Mutating an antibody Fv against Burkholderia acyl carrier protein

Target, acyl carrier protein from Burkholderia: MTHTIDITETIHNTCRSVLGIPDLQSDEDFFERGVSSLTIVELQIQIEQLVQRQVPTSKLMAAPTVQGWSQVYREAAAS

Starting Fv, numbered sequentially along each chain: VH: QVQLKQSGPGLVQPGGSLSITCTVSGFSGTFYGDHWVRQSPGKGLEWLGVILRSGYAFYNTPFTSRLSINKDNSKSQVFFKMNSLQSNDTAIYYCARVPNLGKDVIEYWGQGTLVTVSA VL: DIQMTQSPVILSVSPGERVSFSCRASQSIYKNVHWYQQRTNGSPRLLIKYASYLNSGIPSRFSGSGSGTDFTLSINSVESEDIADYYCQQVLMSPVTFGAGTKLELK

Here is the predicted structure of the unmutated complex.
């Protein structure tokens, strides 16, 4: 099991669970899907507890997809 | 059957503090958020802040220094406290719930608490 | 902050008429607008979610449309119980913001 795969799957599974959107695709824009900026912060809190990395919230807001977040967290240093 | 019941009403002296308890019954969701909104004749509906089920709270910028929102999940209660009230804080204060953060729609509203700040 | 601008301030119509309420967002919110009815001495009541989806228990004479920045709430045949204030709202971006409201009254 590789940590790179775990990060992307962790983000995707967390988003599907918290949002209650089991069919969420990795390239779907959260704001277009109706996910608020407040809910994005809740997702960030839960994801960062699991992946043990921290990113600026502004980077998540600028790339509001599972795919974009996977890249943001991969580029972040392990905390 | 979802009901949000608020404590109140309140008469507050200038410079005083306001505390409102919102008790939620008939709800069985997991990822919800509890908003606070006030309404006054001159300013309409004004968002004050939110507390998420996780306990994380966000406040509208003008209120960050004098507002705190807390909760007790075991009692299904949300606590609103605002300090340093002035006459322009006279309003009806509402608690309201977004039942599912995946669809961020404020759906359930309390009955409102009339708060009067004496001139 | 996203500003929500409602027009007109007051709508005066006869029973049975069609009426439309306008709401404009200061930037695109996609379809993330919600509409509320508030009767005198009542709490806000959710009517329409995500621009066009009727909330459970709301009469079918209510409908909503729009996307981006311009949104419309319509009542196709006004009834006396529809006398109320109507508000549009976005929750997509913090802070949550409401329009100033449109008052519906009967002639």
């Amino acid at each position: 099991m590789t940590h790179t795969i775990d990060i992307t799957e962790t983000i995707h599974n967390t988003c599907r669970s918290v949002l209650g959107i089991p069919d969420l695709q990795s390239d779907e824009d959260f704001f277009e899907r109706g996910v608020s900026s407040l809910t994005i912060v809740e997702l960030q809190i839960q994801i960062e507890q699991l992946v043990q990395r921290q990113v600026p919230t502004s980077k998540l807001m600028a790339a509001p997809t599972v795919q974009g977040w996977s890249q943001v967290y991969r580029e972040a240093a392990a905390s | 059957q979802v009901q949000l019941k608020q404590s109140g009403p309140g008469l507050v002296q200038p410079g005083g503090s306001l505390s409102i308890t919102c008790t939620v019954s008939g709800f069985s969701g997991t990822f919800y958020g509890d908003h606070w909104v006030r309404q006054s004749p001159g300013k309409g509906l004004e968002w004050l802040g939110v507390i998420l089920r996780s306990g994380y709270a966000f406040y509208n910028t003008p209120f960050t220094s004098r507002l705190s929102i807390n909760k007790d999940n075991s009692k299904s209660q949300v606590f609103f406290k605002m300090n340093s009230l002035q006459s322009n804080d006279t309003a009806i204060y509402y608690c309201a719930r977004v039942p599912n953060l995946g669809k961020d729609v404020i759906e359930y509203w309390g009955q409102g608490t009339l708060v009067t700040v004496s001139a | 902050d996203i500003q929500m601008t409602q027009s007109p301030v007051i709508l005066s119509v006869s029973p049975g008429e069609r009426v439309s309420f306008s709401c404009r967002a200061s930037q695109s919110i996609y379809k993330n607008v919600h509409w509320y009815q508030q009767r005198t001495n009542g709490s806000p009541r959710l009517l329409i979610k995500y621009a066009s989806y009727l909330n459970s228990g709301i009469p079918s004479r209510f409908s909503g449309s729009g996307s981006g920045t311009d949104f419309t709430l319509s009542i196709n045949s006004v009834e006396s119980e529809d006398i109320a204030d109507y508000y549009c709202q976005q929750v997509l971006m913090s802070p949550v913001t409401f329009g100033a409201g449109t008052k519906l009254e009967l002639k």

The structures and binding effects below may be plausible, but all are computed rather than measured.

1. Heavy-chain S54R replaces a serine hydrogen-bonded to target E42, and light-chain Y50I replaces a tyrosine that grazes target G34. The modelled interface deteriorates sharply, so the starting design remains the incumbent. The variant has no reliable pose, and neither mutation can be singled out.

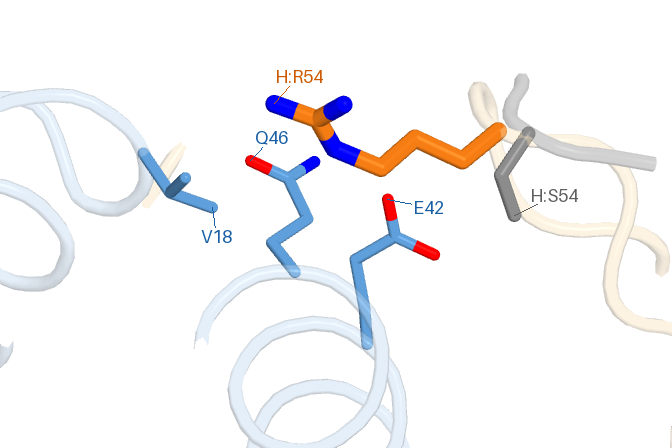
Heavy-chain S54R overlaid on the incumbent's pose near target V18, E42 and Q46, with the old side chain gray, the new one orange and target residues blue. Only one of the repeated predictions is pictured each time, with dashes for its possible hydrogen bonds; the text follows the consensus of the predictions, so the two can differ.

2. Heavy-chain G102R alters a glycine lying loosely against target V18, L19, G34 and V35, while light-chain Y30L alters a tyrosine resting on target F31 and E32. Predicted affinity decreases steeply. No dependable binding mode emerges, possibly because arginine needs more room than the glycine's site offers.

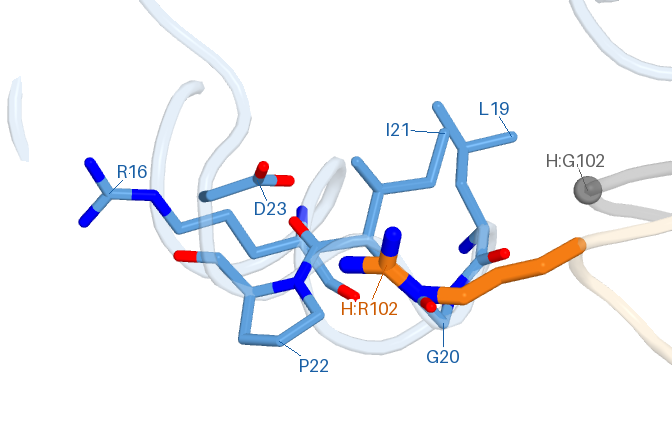
Heavy-chain G102R overlaid on the incumbent's pose near target R16, L19, G20 and I21.

3. Light-chain Y50H changes the tyrosine beside target G34, and light-chain V96D changes a valine with no consistent target contact. The pair is far inferior by the score. Its placement is uncertain, and the old contacts hardly explain so large a loss.

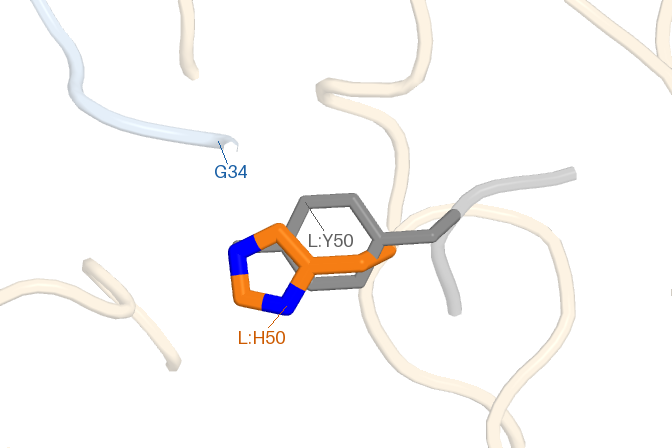
Light-chain Y50H beside target G34.

4. Heavy-chain L52F enlarges a leucine lying against target E42. Light-chain S94G trims a serine that touches target L38 and hydrogen-bonds to target S37 through its backbone. The modelled interface improves, and both mutations enter the incumbent. F52 reaches L38 as well as E42, while G94 keeps the S37 bond but leaves L38. On the heavy chain, framework W47 now meets L38, F31 reaches target S17, and G102 gains a backbone bond to target L19, although L101 loses its bond to target T39. Better hydrophobic cover for L38 may be part of the gain.

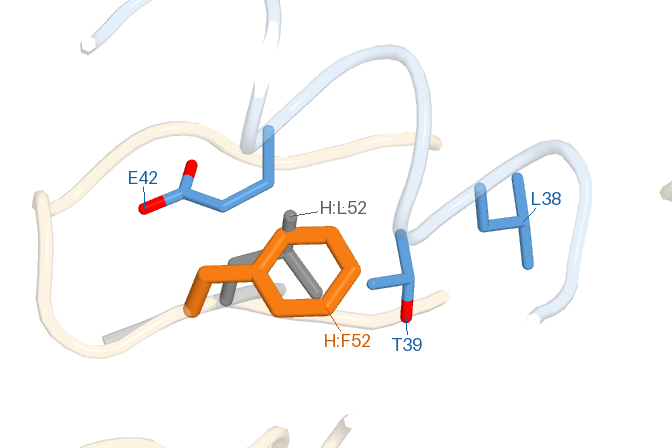
Heavy-chain L52F with target L38, T39 and E42.

5. Heavy-chain Y56D replaces a tyrosine resting on target I45, and light-chain V91F enlarges a valine against target S36. Predicted affinity increases, and both are carried forward. F91 adds contact with target L38, while D56 touches I45 and sits close to the like-charged target E42. Light-chain N32 and L92 each give up a hydrogen bond. Further burial of L38 could outweigh these costs, so the result does not show that aspartate itself helps.

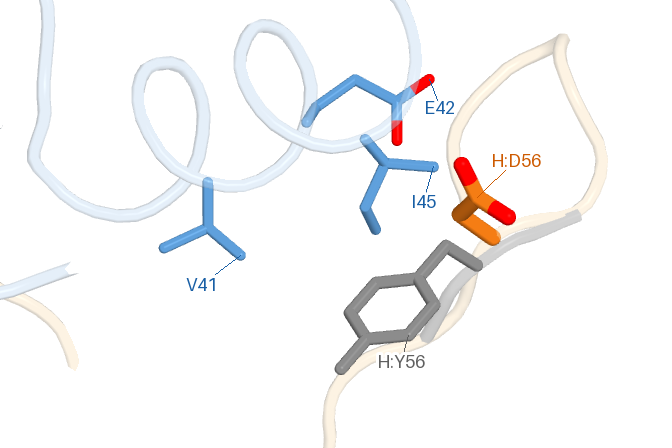
Heavy-chain Y56D with target V41, E42 and I45.

6. Heavy-chain F52W enlarges the ring against target L38 and E42, and heavy-chain G102D replaces the glycine backbone-bonded to target L19. By the score, the variant is much inferior. W52 keeps the same partners, and D102 touches target I21 and forms a salt bridge with target R33. However, the pose shifts, and the L19 bond and heavy-chain contacts with target V18 and I45 disappear. The added bulk probably displaces the antibody at a cost the salt bridge cannot repay.

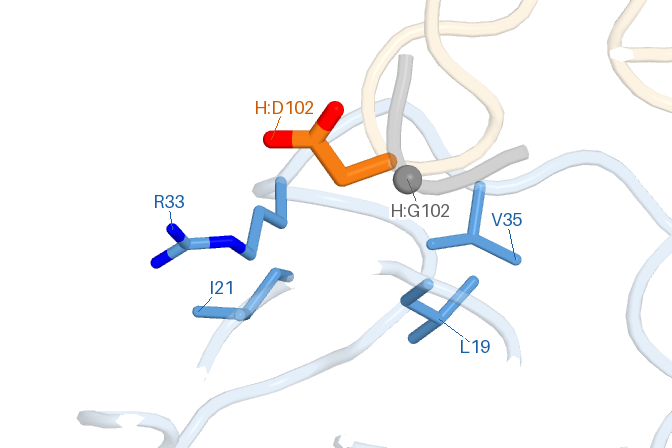
Heavy-chain G102D with target L19, I21, R33 and V35.

7. Heavy-chain S54H changes the serine bonded to target E42, and heavy-chain K103E reverses a charge that skims target R33 and G34. The modelled interface deteriorates. H54 bonds to target Q46 instead, and E103 finds no stable partner despite the nearby arginine. Heavy-chain Y32 and L101 gain contacts, but heavy-chain F31 leaves target S17 and V18, and heavy-chain D104 loses its backbone bond to G34. These indirect losses may outweigh the gains.

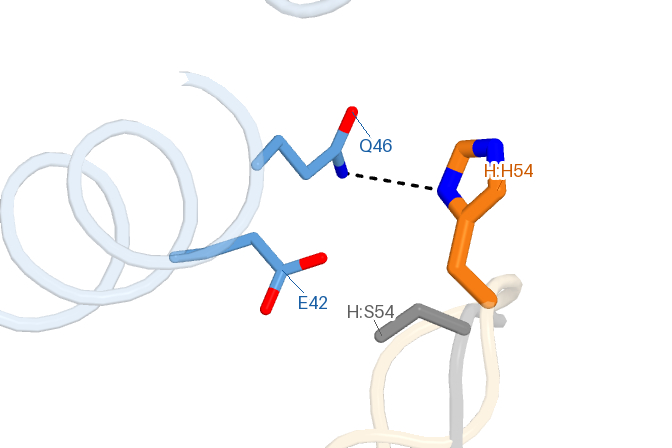
Heavy-chain S54H with target E42 and Q46.

8. Heavy-chain F52L removes the ring against target L38 and E42. Heavy-chain D104A removes an aspartate that hydrogen-bonds to target S36 and T39 and, through its backbone, to G34. A large decrease in predicted affinity follows, with no trustworthy pose. Alanine cannot accept bonds from those hydroxyls, a likely cost on top of the lost aromatic packing.

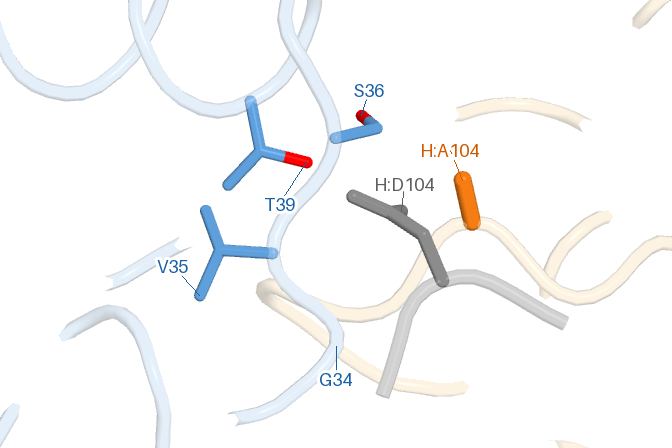
Heavy-chain D104A with target G34, V35, S36 and T39.

9. Heavy-chain F52L, at the L38 and E42 contact, now accompanies heavy-chain D104P, at the aspartate bonded to target G34, S36 and T39. The modelled interface deteriorates severely, and the pose is unresolved. Proline lacks both the carboxylate and a backbone NH, so it probably cannot sustain that network.

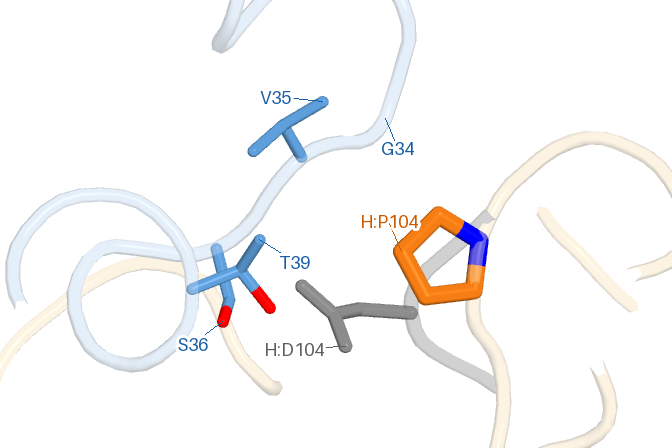
Heavy-chain D104P overlaid on the incumbent's pose near target G34, V35, S36 and T39.

10. Heavy-chain F58W enlarges a ring lying on target V41 and I45. Light-chain Y50N shortens a tyrosine that by now rests on target G34 and hydrogen-bonds to its backbone. This variant is inferior by the score. W58 gains no partners, N50 only brushes G34, and light-chain M93 loses target F31. Asparagine is probably too short to stand in for the tyrosine.

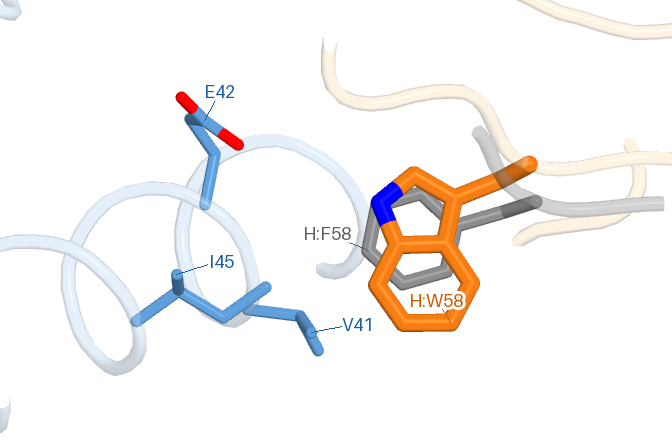
Heavy-chain F58W with target V41, E42 and I45.

11. Heavy-chain L101G strips a leucine in slight contact with target V18, L19, V35 and T39, and light-chain F91N replaces the ring against target S36 and L38. Predicted affinity decreases greatly, and no convincing pose remains. Removing both hydrophobic side chains plausibly leaves the interface underpacked.

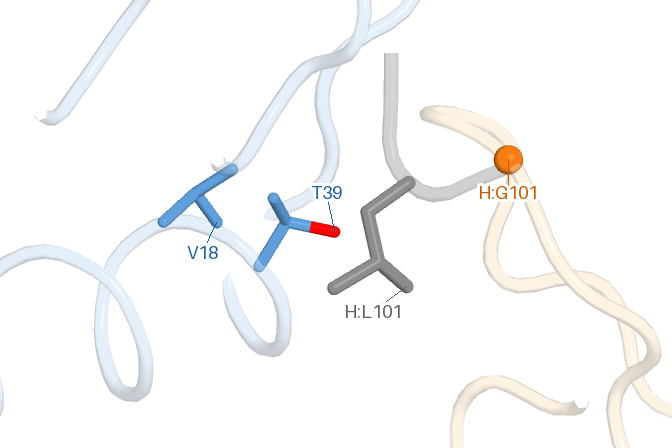
Heavy-chain L101G with target V18 and T39.

12. Heavy-chain S54K replaces the serine bonded to target E42. Light-chain L92I reshapes a leucine that touches target F31 and shares a backbone bond with target S37. The modelled interface holds about level, and the incumbent stays. K54 lies against target Q46 without pairing with E42, I92 preserves the leucine's contacts, and light-chain N32 regains its bond to the F31 backbone. The serine's hydrogen bond therefore seems dispensable in this combination.

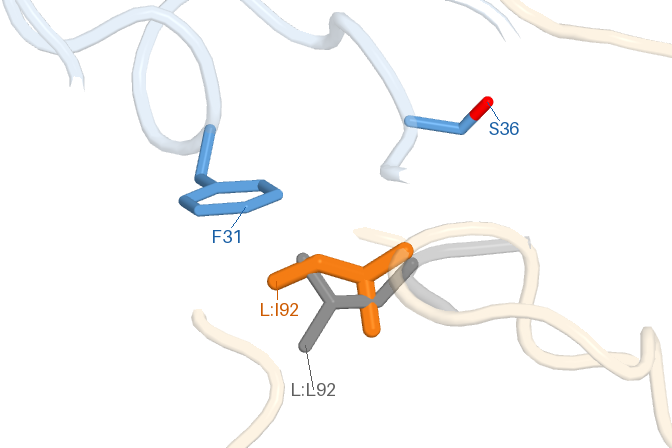
Light-chain L92I with target F31 and S36.

13. Heavy-chain F58L replaces the ring on target V41 and I45, and light-chain Y30L replaces a tyrosine now only grazing target F31. The result is superior by the score and becomes the incumbent. L58 trades I45 for target L38 while keeping V41, and L30 settles against F31. Both leucines may simply fit these nonpolar surfaces better. Y30L also appeared in trial 2, which points toward G102R as the trouble there, though the background has changed.

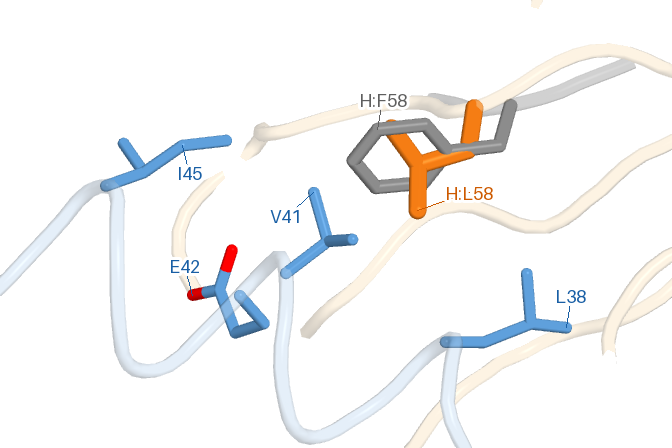
Heavy-chain F58L with target L38, V41, E42 and I45.

14. Heavy-chain L101F enlarges the leucine now against target T39, and light-chain Y50N replaces the tyrosine bonded to target G34. The modelled interface deteriorates markedly. F101 contacts target V18 and E42 instead of T39, N50 has no lasting contact, and light-chain L30 loses target F31. The drop exceeds that of trial 10, which shared Y50N, suggesting that the ring fits poorly too.

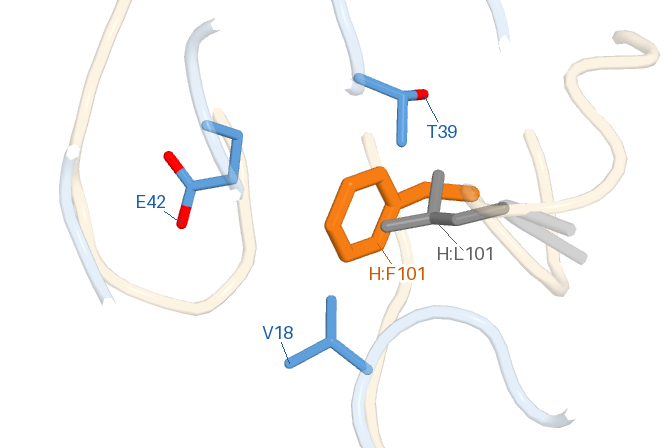
Heavy-chain L101F with target V18, T39 and E42.

15. Heavy-chain D104R reverses the charge of the residue bonded to target G34, S36 and T39, and light-chain L30P replaces the leucine against target F31. Predicted affinity decreases drastically, leaving no credible pose. Long, hydrogen-donating arginine is an unlikely substitute for a compact acceptor, and proline may also distort the light-chain loop.

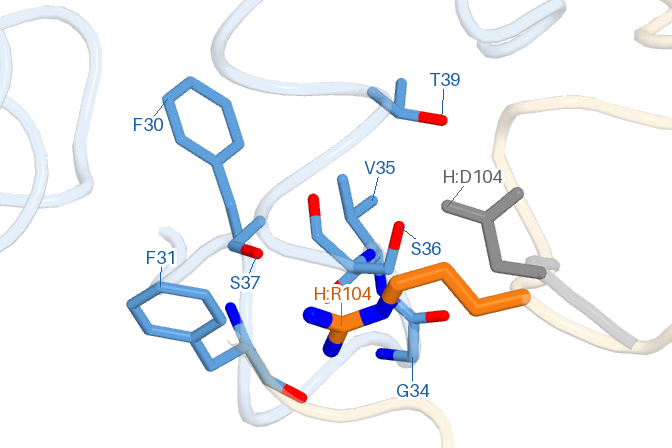
Heavy-chain D104R overlaid on the incumbent's pose near target G34, V35, S36 and T39.

16. Heavy-chain F31Y adds a hydroxyl to the ring against target S17 and V18, and heavy-chain D104P again replaces the aspartate bonded to target G34, S36 and T39. The variant is inferior by the score, though less severely than in trial 9. Y31 keeps the same partners, and light-chain F91 gains a backbone bond to S36. P104 touches target V35 and S36 but forms no hydrogen bonds, which is the likeliest cost.

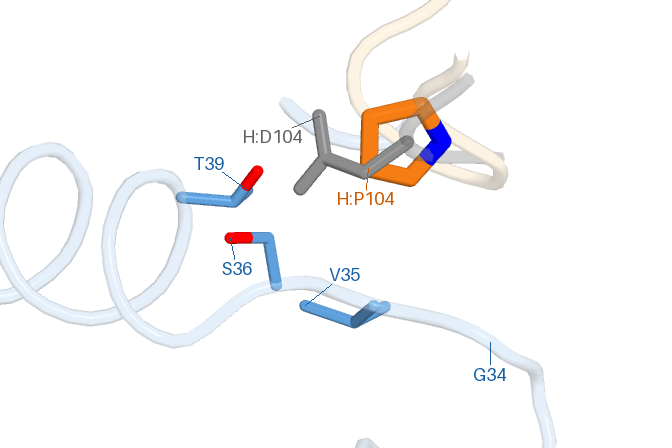
Heavy-chain D104P with target G34, V35, S36 and T39.

The best design overall comes from trial 13. It carries heavy-chain L52F, Y56D and F58L and light-chain Y30L, V91F and S94G, has a confidently modelled interface, and is far superior to the start by the score.

Final sequence: VH: QVQLKQSGPGLVQPGGSLSITCTVSGFSGTFYGDHWVRQSPGKGLEWLGVIFRSGDALYNTPFTSRLSINKDNSKSQVFFKMNSLQSNDTAIYYCARVPNLGKDVIEYWGQGTLVTVSA VL: DIQMTQSPVILSVSPGERVSFSCRASQSILKNVHWYQQRTNGSPRLLIKYASYLNSGIPSRFSGSGSGTDFTLSINSVESEDIADYYCQQFLMGPVTFGAGTKLELK

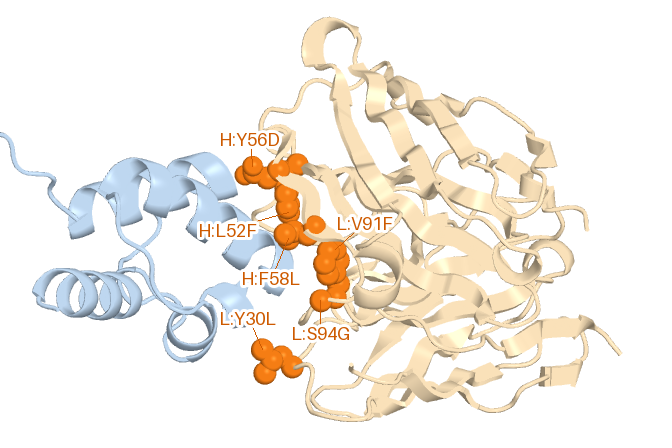
The final complex, with the target pale blue, the binder pale orange and side chains that differ from the start as orange spheres.

For this target, the predictions favor hydrophobic cover around L38, which gains a contact in every accepted trial. Heavy-chain W47, F52 and L58 and light-chain F91 supply it. Target F31 suits the aliphatic light-chain L30, L92 and M93, while target S17 and V18 take the ring of heavy-chain F31.

The target's stretch from G34 to T39 calls for hydrogen bonds: a short carboxylate at heavy-chain 104, tyrosine at light-chain 50, and the backbone of light-chain 92 and 94 against S37. Heavy-chain 101 fares best as leucine and 102 as glycine, close to the target's L19 backbone.

The predictions argue against replacing heavy-chain D104 or light-chain Y50, against tryptophan at heavy-chain 52 or 58, and against adding charges merely because an opposite charge lies nearby. Since every mutation is tested with a partner, each of these preferences remains an inference.